Changes to a nanobody against a Fictibacillus DUF4176 protein

The nanobody covered a patch of the target, a DUF4176 domain-containing protein from Fictibacillus, where a helix lay near short strands and a loop. The surface mixed hydrophobic side chains with charged ones. Nothing was measured: every structure and outcome here came from structure prediction.

Target sequence: MTEKFPLPIGTVVTLEGSDRPVMIYGRMPIAGDEVLFDYIGCSYPTGHSNSNNNIYFQHCKIQSILHKGYISEEEEDLSIKLEVERERLREDEETSEEGV

Starting nanobody: QVQLVESGGGSVQAGGSLRLSCAASGNTLSNYGVGWFRQAPGKEREGVAALNSRLDLTYYADSVKGRFTVSLDNAKNTVYLQMNSLKPEDTALYYCAASRYGFLLFNLDANQYSYWGQGTQVTVSA

Co-folded model of the target and the binder:
């Protein structure tokens, strides 16, 4: 089963290499030196404790979805915009990124 | 690459209003996420207001909701912060910030922004 980016906030997943659940609480964050990730999450069920315990990951690293978050009409609209912007940024990186 | 210059700061008595401006050059702000931050002496920099231009959404810190308004003028490539009903606790150095990811969902977190202005001082006296 393949779910398309993005998953709604409140979604609980497992990541490759771990059975420990992670709850998505944000999407398309920047971490480190302007590295764009698909998601930011926290340990489930303990939750967010501070910014040093944030878990940043890409959609392709999701192993399984334990619970899908709530989807309102507003979430549906936002998801479409996020999908479009993610694809735009991937295309920009492919054409504007340097090699050296 | 975008360069940011703030203006419009100054001194005002409590209850007054100020409008801050952040003029951008080097690129159009409509492709950027833009936020206003402030830092009072001895305190950490905090997010005040942000505009997600590609999502057409605005965000505010709870402490300024209903009093501050962020807006973008695409023709002037300038973002504004209208500050009404000012309080002494609003006294701070105000910064404009931009990110090339104009859809940031954590847009009140300073670590999401790469381009910063030098700041403009706002002083609110009792």
């Amino acid at each position: 089963m393949t779910e398309k980016f993005p998953l709604p906030i409140g979604t609980v997943v497992t990541l490759e290499g771990s059975d420990r659940p992670v709850m998505i609480y944000g999407r398309m964050p920047i971490a480190g030196d302007e590295v764009l990730f698909d998601y930011i999450g926290c340990s489930y069920p303990t939750g967010h404790s501070n910014s040093n315990n944030n878990i940043y990951f890409q959609h392709c690293k999701i192993q399984s979805i334990l619970h899908k978050g709530y989807i309102s009409e507003e979430e549906e609209d936002l998801s479409i915009k996020l999908e479009v912007e993610r694809e735009r940024l991937r295309e920009d990186e492919e054409t504007s990124e340097e090699g050296v | 690459q975008v360069q940011l210059v703030e203006s419009g700061g100054g001194s005002v008595q409590a209850g007054g209003s100020l409008r801050l401006s952040c003029a951008a050059s080097g690129n159009t702000l409509s492709n950027y996420g833009v936020g206003w931050f402030r830092q009072a002496p001895g305190k950490e920099r905090e997010g005040v207001a942000a505009l997600n231009s590609r999502l057409d959404l605005t965000y505010y810190a709870d402490s300024v909701k209903g009093r501050f308004t962020v807006s973008l003028d695409n023709a002037k490539n300038t973002v504004y912060l209208q500050m009404n009903s000012l309080k002494p606790e609003d006294t701070a150095l105000y910064y404009c910030a931009a990110s090339r990811y104009g859809f940031l969902l954590f847009n009140l977190d300073a670590n999401q922004y790469s381009y910063w202005g030098q700041g403009t001082q706002v002083t609110v006296s009792a």

Numbering runs sequentially along each chain rather than by an antibody scheme. The nanobody's CDR2 loop met the helix, while CDR3 reached across helix and strands. Each variant was compared with the parent, the best design up to that point.

Step 1. The variant with arginine 54 to glycine, serine 99 to tryptophan and phenylalanine 106 to leucine behaved as a compromised binder in prediction. In the parent, CDR2's Arg54 had formed a salt bridge with target Glu85. In CDR3, Ser99 had grazed target Ile30, and Phe106 had rested against target Gly26, Pro29 and Ile40. The variant had no reliable pose; lost charge pairing, added bulk or a missing ring could each have contributed.

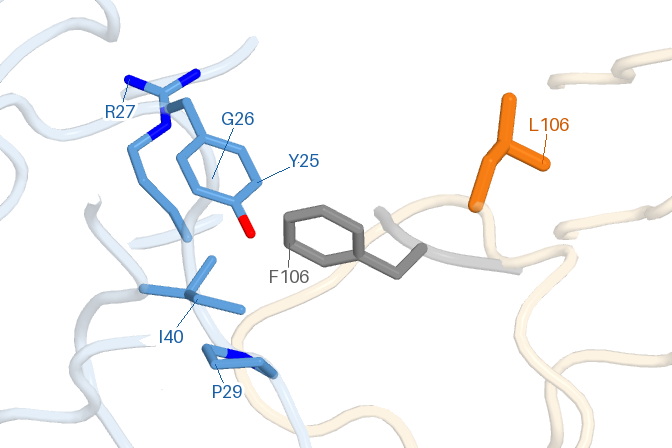
Phenylalanine 106 to leucine, overlaid on the parent's pose near target Gly26, Pro29 and Ile40, with the old side chain gray, the new one orange and target residues blue. In every panel, a dashed line is a polar contact in that particular model; some don't hold up in repeat predictions, and the text doesn't count them.

Step 2. Changing leucine 104 to phenylalanine, alanine 110 to glutamate and glutamine 112 to leucine, all in CDR3, probably weakened predicted binding. Leu104 and Gln112 had both leaned on target Ile30, while Ala110 had no lasting contact. Gln112 had also hydrogen-bonded to that residue's backbone, which a leucine side chain cannot do. No dependable pose emerged to separate the effects.

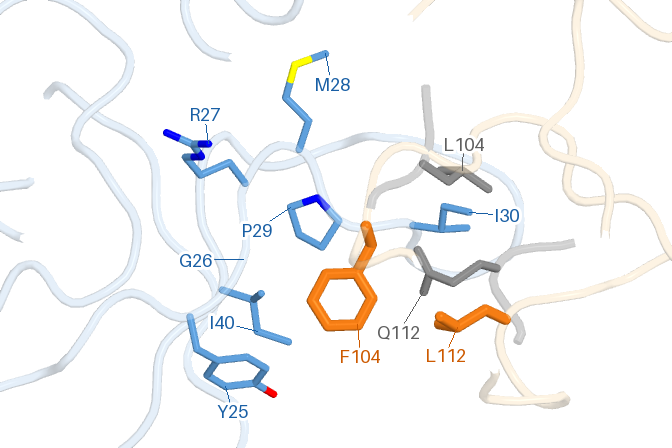
Leucine 104 to phenylalanine and glutamine 112 to leucine, near target Met28, Pro29 and Ile30.

Step 3. The tyrosine 101 to glutamine variant looked like a worse binder than the parent in the model. This CDR3 ring had lain against target Ile30, Leu36 and Leu89, and without it the placement became uncertain. A flexible, polar amide was presumably a poor cover for that hydrophobic cluster.

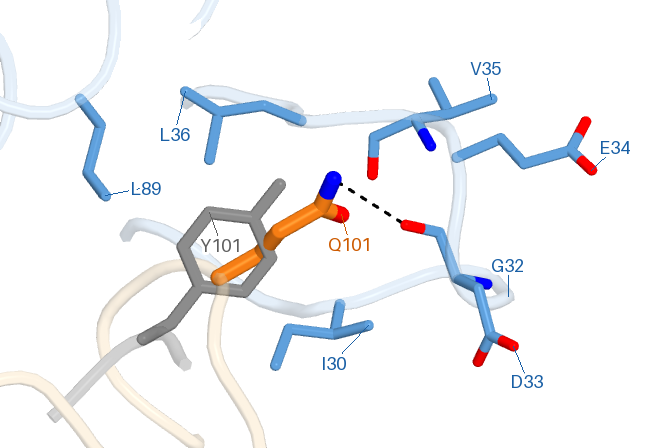
Tyrosine 101 to glutamine, near target Ile30, Leu36 and Leu89.

Step 4. The leucine 104 to tyrosine variant behaved as predicted to bind about as well as the parent. Leucine had sat against target Ile30, whereas tyrosine only brushed target Met28, and the pose moved. Binder Tyr101 gained target Glu34, and binder Leu105 traded target Leu82 for Gly26. Binder Leu55 and Phe106 lost target Leu78 and Gly26, respectively. Gains and losses apparently balanced, and the parent was kept.

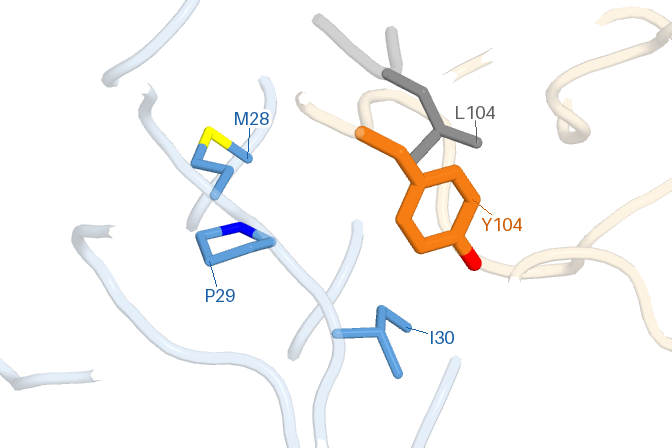
Leucine 104 to tyrosine, near target Met28, Pro29 and Ile30.

Step 5. Changing asparagine 111 to serine probably left the nanobody binding more tightly, according to the prediction. The CDR3 asparagine had only skimmed target Ile30, and serine made no consistent contact, so the contacts did not explain the gain. The Ser111 variant became the parent.

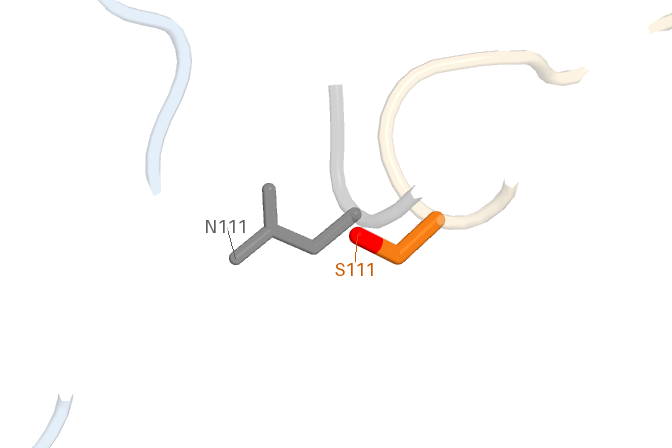
Asparagine 111 to serine, with no target residue close enough to be drawn.

Step 6. With leucine 55 to lysine, tyrosine 101 to leucine and phenylalanine 103 to leucine, the nanobody looked like a far worse binder in prediction. CDR2's Leu55 had lain against target Lys81 and Leu82, with a backbone hydrogen bond to Lys81. Both CDR3 rings had touched target Ile30, and Tyr101 also Leu89. The variant could not be placed reliably. It removed aromatic surface and may have set like charges together at target Lys81.

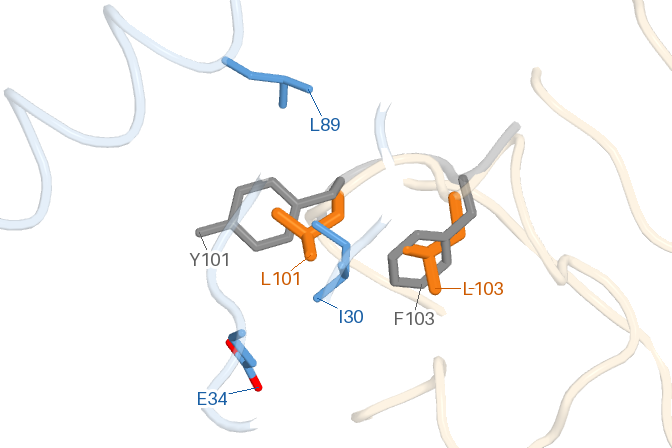
Tyrosine 101 to leucine and phenylalanine 103 to leucine, overlaid on the parent's pose near target Ile30, Glu34 and Leu89.

Step 7. The variant with asparagine 31 to proline, phenylalanine 106 to tyrosine and glutamine 112 to alanine behaved as a severely compromised binder in the model. CDR1's Asn31 had grazed target Arg88, while binder Phe106 had rested on target Ile40 and Gln112 had skimmed Ile30. Proline could have strained the loop, or the new hydroxyl suited its hydrophobic neighbor poorly, but no trustworthy pose pointed to a cause.

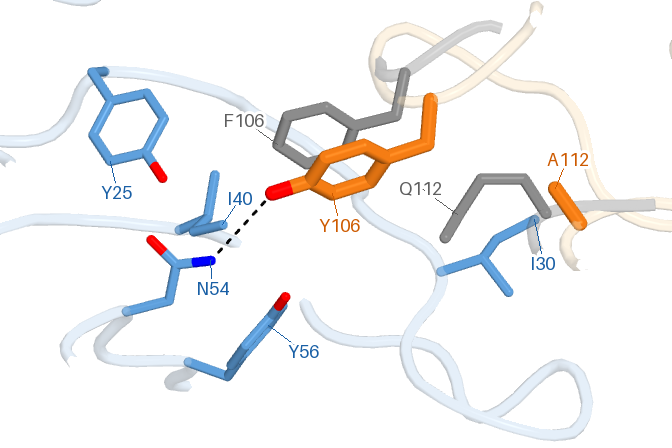
Phenylalanine 106 to tyrosine and glutamine 112 to alanine, near target Ile30 and Ile40.

Step 8. Changing tyrosine 101 to leucine on its own probably left the nanobody binding less tightly in prediction. The ring had bridged target Ile30 and Leu89, and the leucine variant had no settled pose. Together with step 3, this suggested that the site favored the breadth and reach of the ring, beyond hydrophobicity alone.

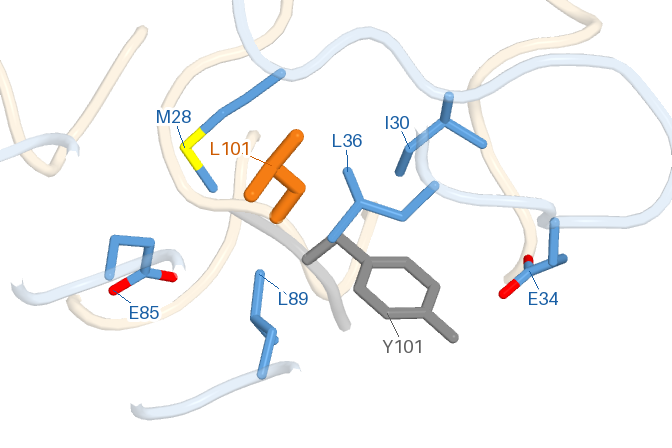
Tyrosine 101 to leucine, near target Ile30, Leu36 and Leu89.

Step 9. The variant with asparagine 31 to aspartate, asparagine 52 to methionine and serine 53 to alanine looked like a far better binder by prediction. Where Asn31 had merely brushed target Arg88, Asp31 hydrogen-bonded to it through its backbone, and the negative charge may also have suited the arginine. CDR2 positions 52 and 53 had no steady contact before or after. Binder Gly102 gained a backbone hydrogen bond to target Glu85, while binder Arg54 and Leu105 drew away from target Glu85 and Arg27, respectively. No change could be credited alone, and all three passed into the new parent.

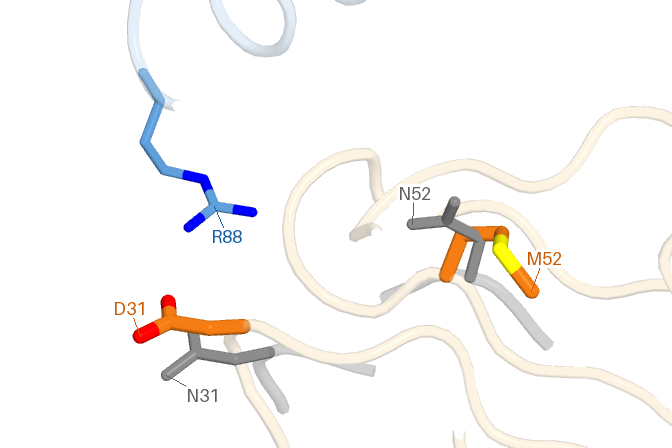
Asparagine 31 to aspartate and asparagine 52 to methionine, with target Arg88.

Step 10. The leucine 55 to glutamine variant behaved as a badly compromised binder in prediction. Leucine had nestled against target Lys81 and hydrogen-bonded to it through the backbone. Glutamine has the same backbone yet gave no secure pose, which suggested that the fit of leucine against the lysine's hydrocarbon stem mattered.

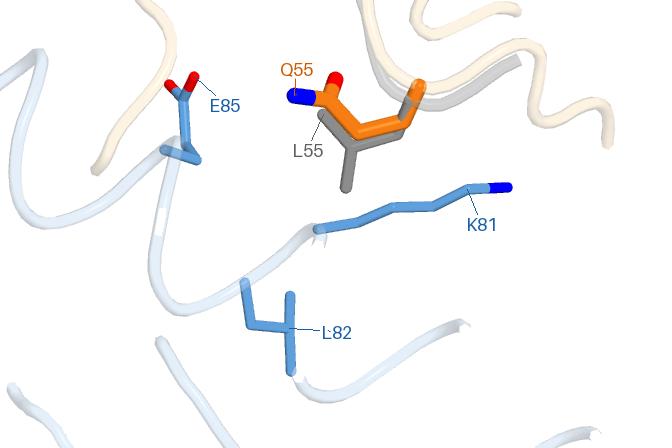
Leucine 55 to glutamine, overlaid on the parent's pose near target Lys81, Leu82 and Glu85.

Step 11. Changing arginine 54 to glutamine, leucine 55 to phenylalanine and phenylalanine 103 to alanine probably weakened predicted binding greatly. Binder Arg54 had lain against target Arg88 despite their like charges, Leu55 against Lys81, and Phe103 across Met28 and Leu82. The new placement was unreliable. Any relief of repulsion may have been outweighed by the missing ring at 103 or the added bulk at 55.

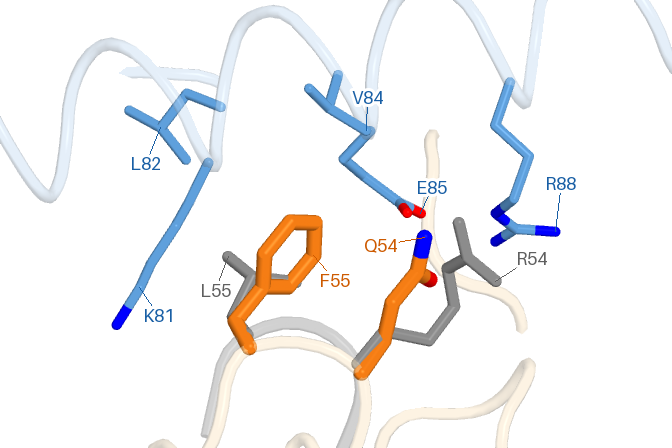
Leucine 55 to phenylalanine and arginine 54 to glutamine, overlaid on the parent's pose near target Lys81, Glu85 and Arg88.

Step 12. The variant with arginine 54 to glutamine, leucine 55 to tryptophan and glycine 102 to methionine looked like a much worse binder in the model. Gln54 lost touch with target Arg88. Trp55 kept the backbone bond to target Lys81 and spread onto Leu82 and Glu85, but Met102 only grazed Glu85, losing glycine's hydrogen bond. The pose shifted: binder Phe103 left target Met28 and Leu82 for Ile30, and binder Leu104 left Ile30 for Leu82. Larger side chains may have displaced CDR3 from the helix.

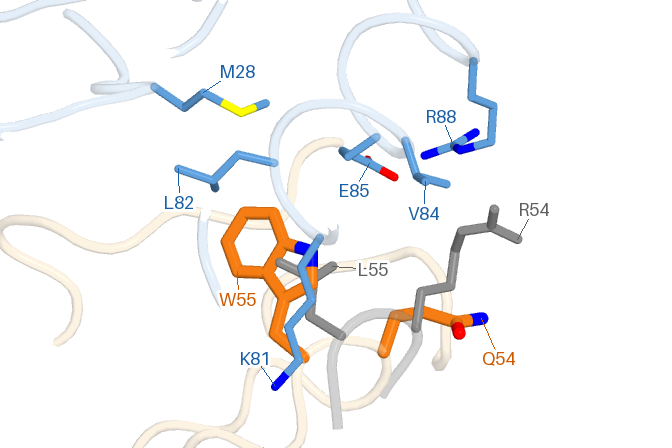
Leucine 55 to tryptophan and arginine 54 to glutamine, near target Lys81, Leu82, Glu85 and Arg88.

Step 13. Changing leucine 55 to aspartate, phenylalanine 103 to leucine and phenylalanine 106 to leucine probably left the nanobody binding far less tightly in prediction. The old side chains had covered target Lys81, the Met28 and Leu82 pair, and Ile40, respectively. Aspartate could in principle have paired with the lysine, but no convincing pose formed, perhaps because so much hydrophobic surface had gone.

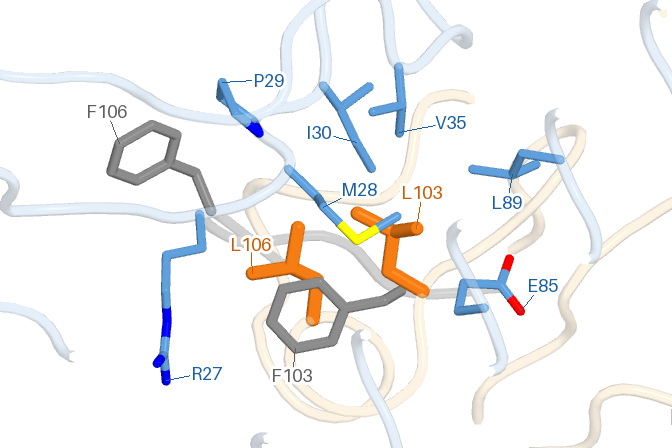
Phenylalanine 103 to leucine and phenylalanine 106 to leucine, near target Met28, Pro29 and Ile30.

Step 14. The tyrosine 101 to lysine variant looked like a far worse binder than the parent in prediction. Tyrosine had covered target Ile30, Leu36 and Leu89 and hydrogen-bonded to the backbone of Glu34. Lysine left the pose undefined despite that acidic neighbor, again suggesting a need for the ring.

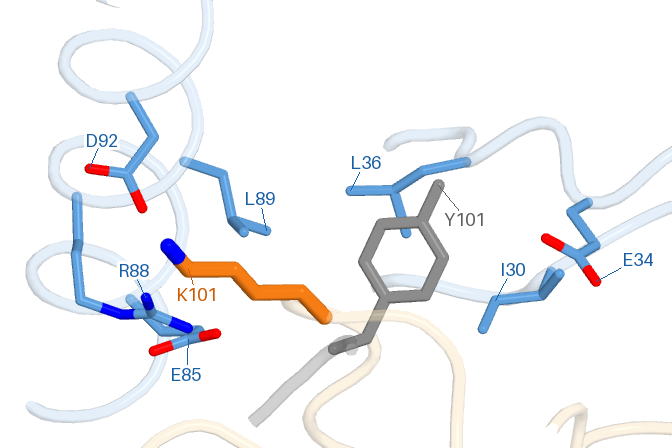
Tyrosine 101 to lysine, overlaid on the parent's pose near target Ile30, Glu34, Leu36 and Leu89.

Step 15. The variant with arginine 100 to isoleucine, glycine 102 to tryptophan and phenylalanine 103 to tyrosine behaved as a severely compromised binder in the model. In CDR3, Arg100 had skimmed target Arg88, Gly102 had hydrogen-bonded to Glu85, and Phe103 had rested on Met28 and Leu82. No firm pose resulted. As in step 12, a side chain at 102 may have crowded the helix, though this was never tested alone.

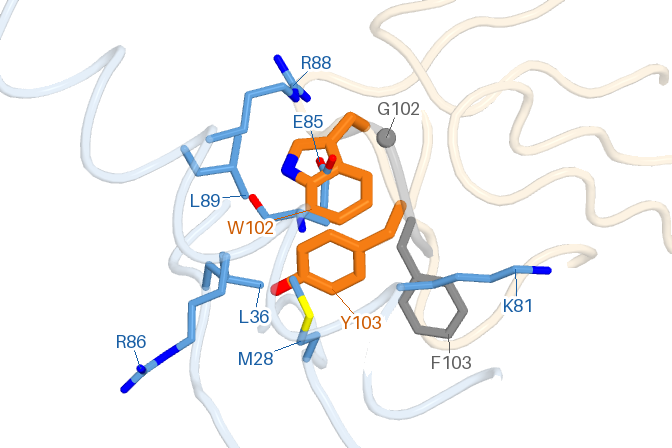
Glycine 102 to tryptophan and phenylalanine 103 to tyrosine, overlaid on the parent's pose near target Met28, Glu85 and Arg88.

Step 16. Changing glutamine 112 to leucine alone probably reduced predicted binding sharply. The glutamine had only grazed target Ile30, yet the variant had no reliable placement. So light a contact did not explain the loss; a role in shaping CDR3 was one possibility.

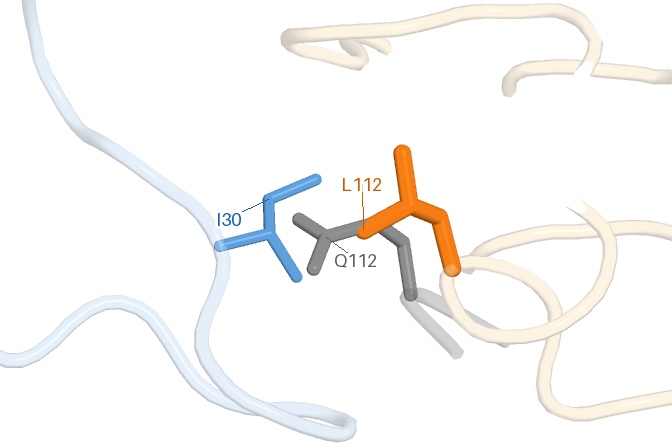
Glutamine 112 to leucine, near target Ile30.

The best design came from step 9 and carried Asp31, Met52, Ala53 and Ser111. It was predicted to bind far better than the starting nanobody, with moderate confidence in the modelled interface.

Final nanobody: QVQLVESGGGSVQAGGSLRLSCAASGNTLSDYGVGWFRQAPGKEREGVAALMARLDLTYYADSVKGRFTVSLDNAKNTVYLQMNSLKPEDTALYYCAASRYGFLLFNLDASQYSYWGQGTQVTVSA

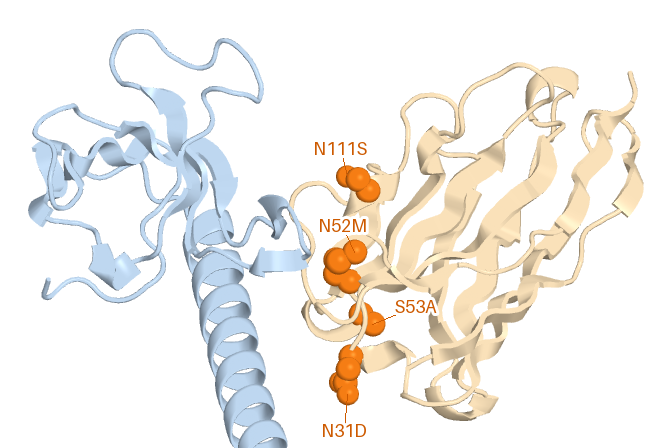
The final complex, with the target pale blue, the nanobody pale orange and side chains that differ from the start as orange spheres.

The predictions favored hydrophobic cover from CDR3: Tyr101 over target Ile30, Leu36 and Leu89, Phe103 over target Met28 and Leu82, and Phe106 against target Ile40. Binder Leu104 and Leu105 filled in against target Ile30, Gly26 and Pro29, with tyrosine tolerated at 104, and binder Ser114 hydrogen-bonded to target Glu34. Along the helix, the favored design had Leu55, Gly102 and Asp31 making backbone hydrogen bonds to target Lys81, Glu85 and Arg88, respectively.

Single changes argued against glutamine, leucine or lysine at binder position 101, glutamine at 55 and leucine at 112. Combined changes argued more tentatively against replacing Arg54, Phe103 or Phe106, or adding bulk at 55 or 102. The predicted gains came from keeping those central side chains and changing residues at the edge of the interface.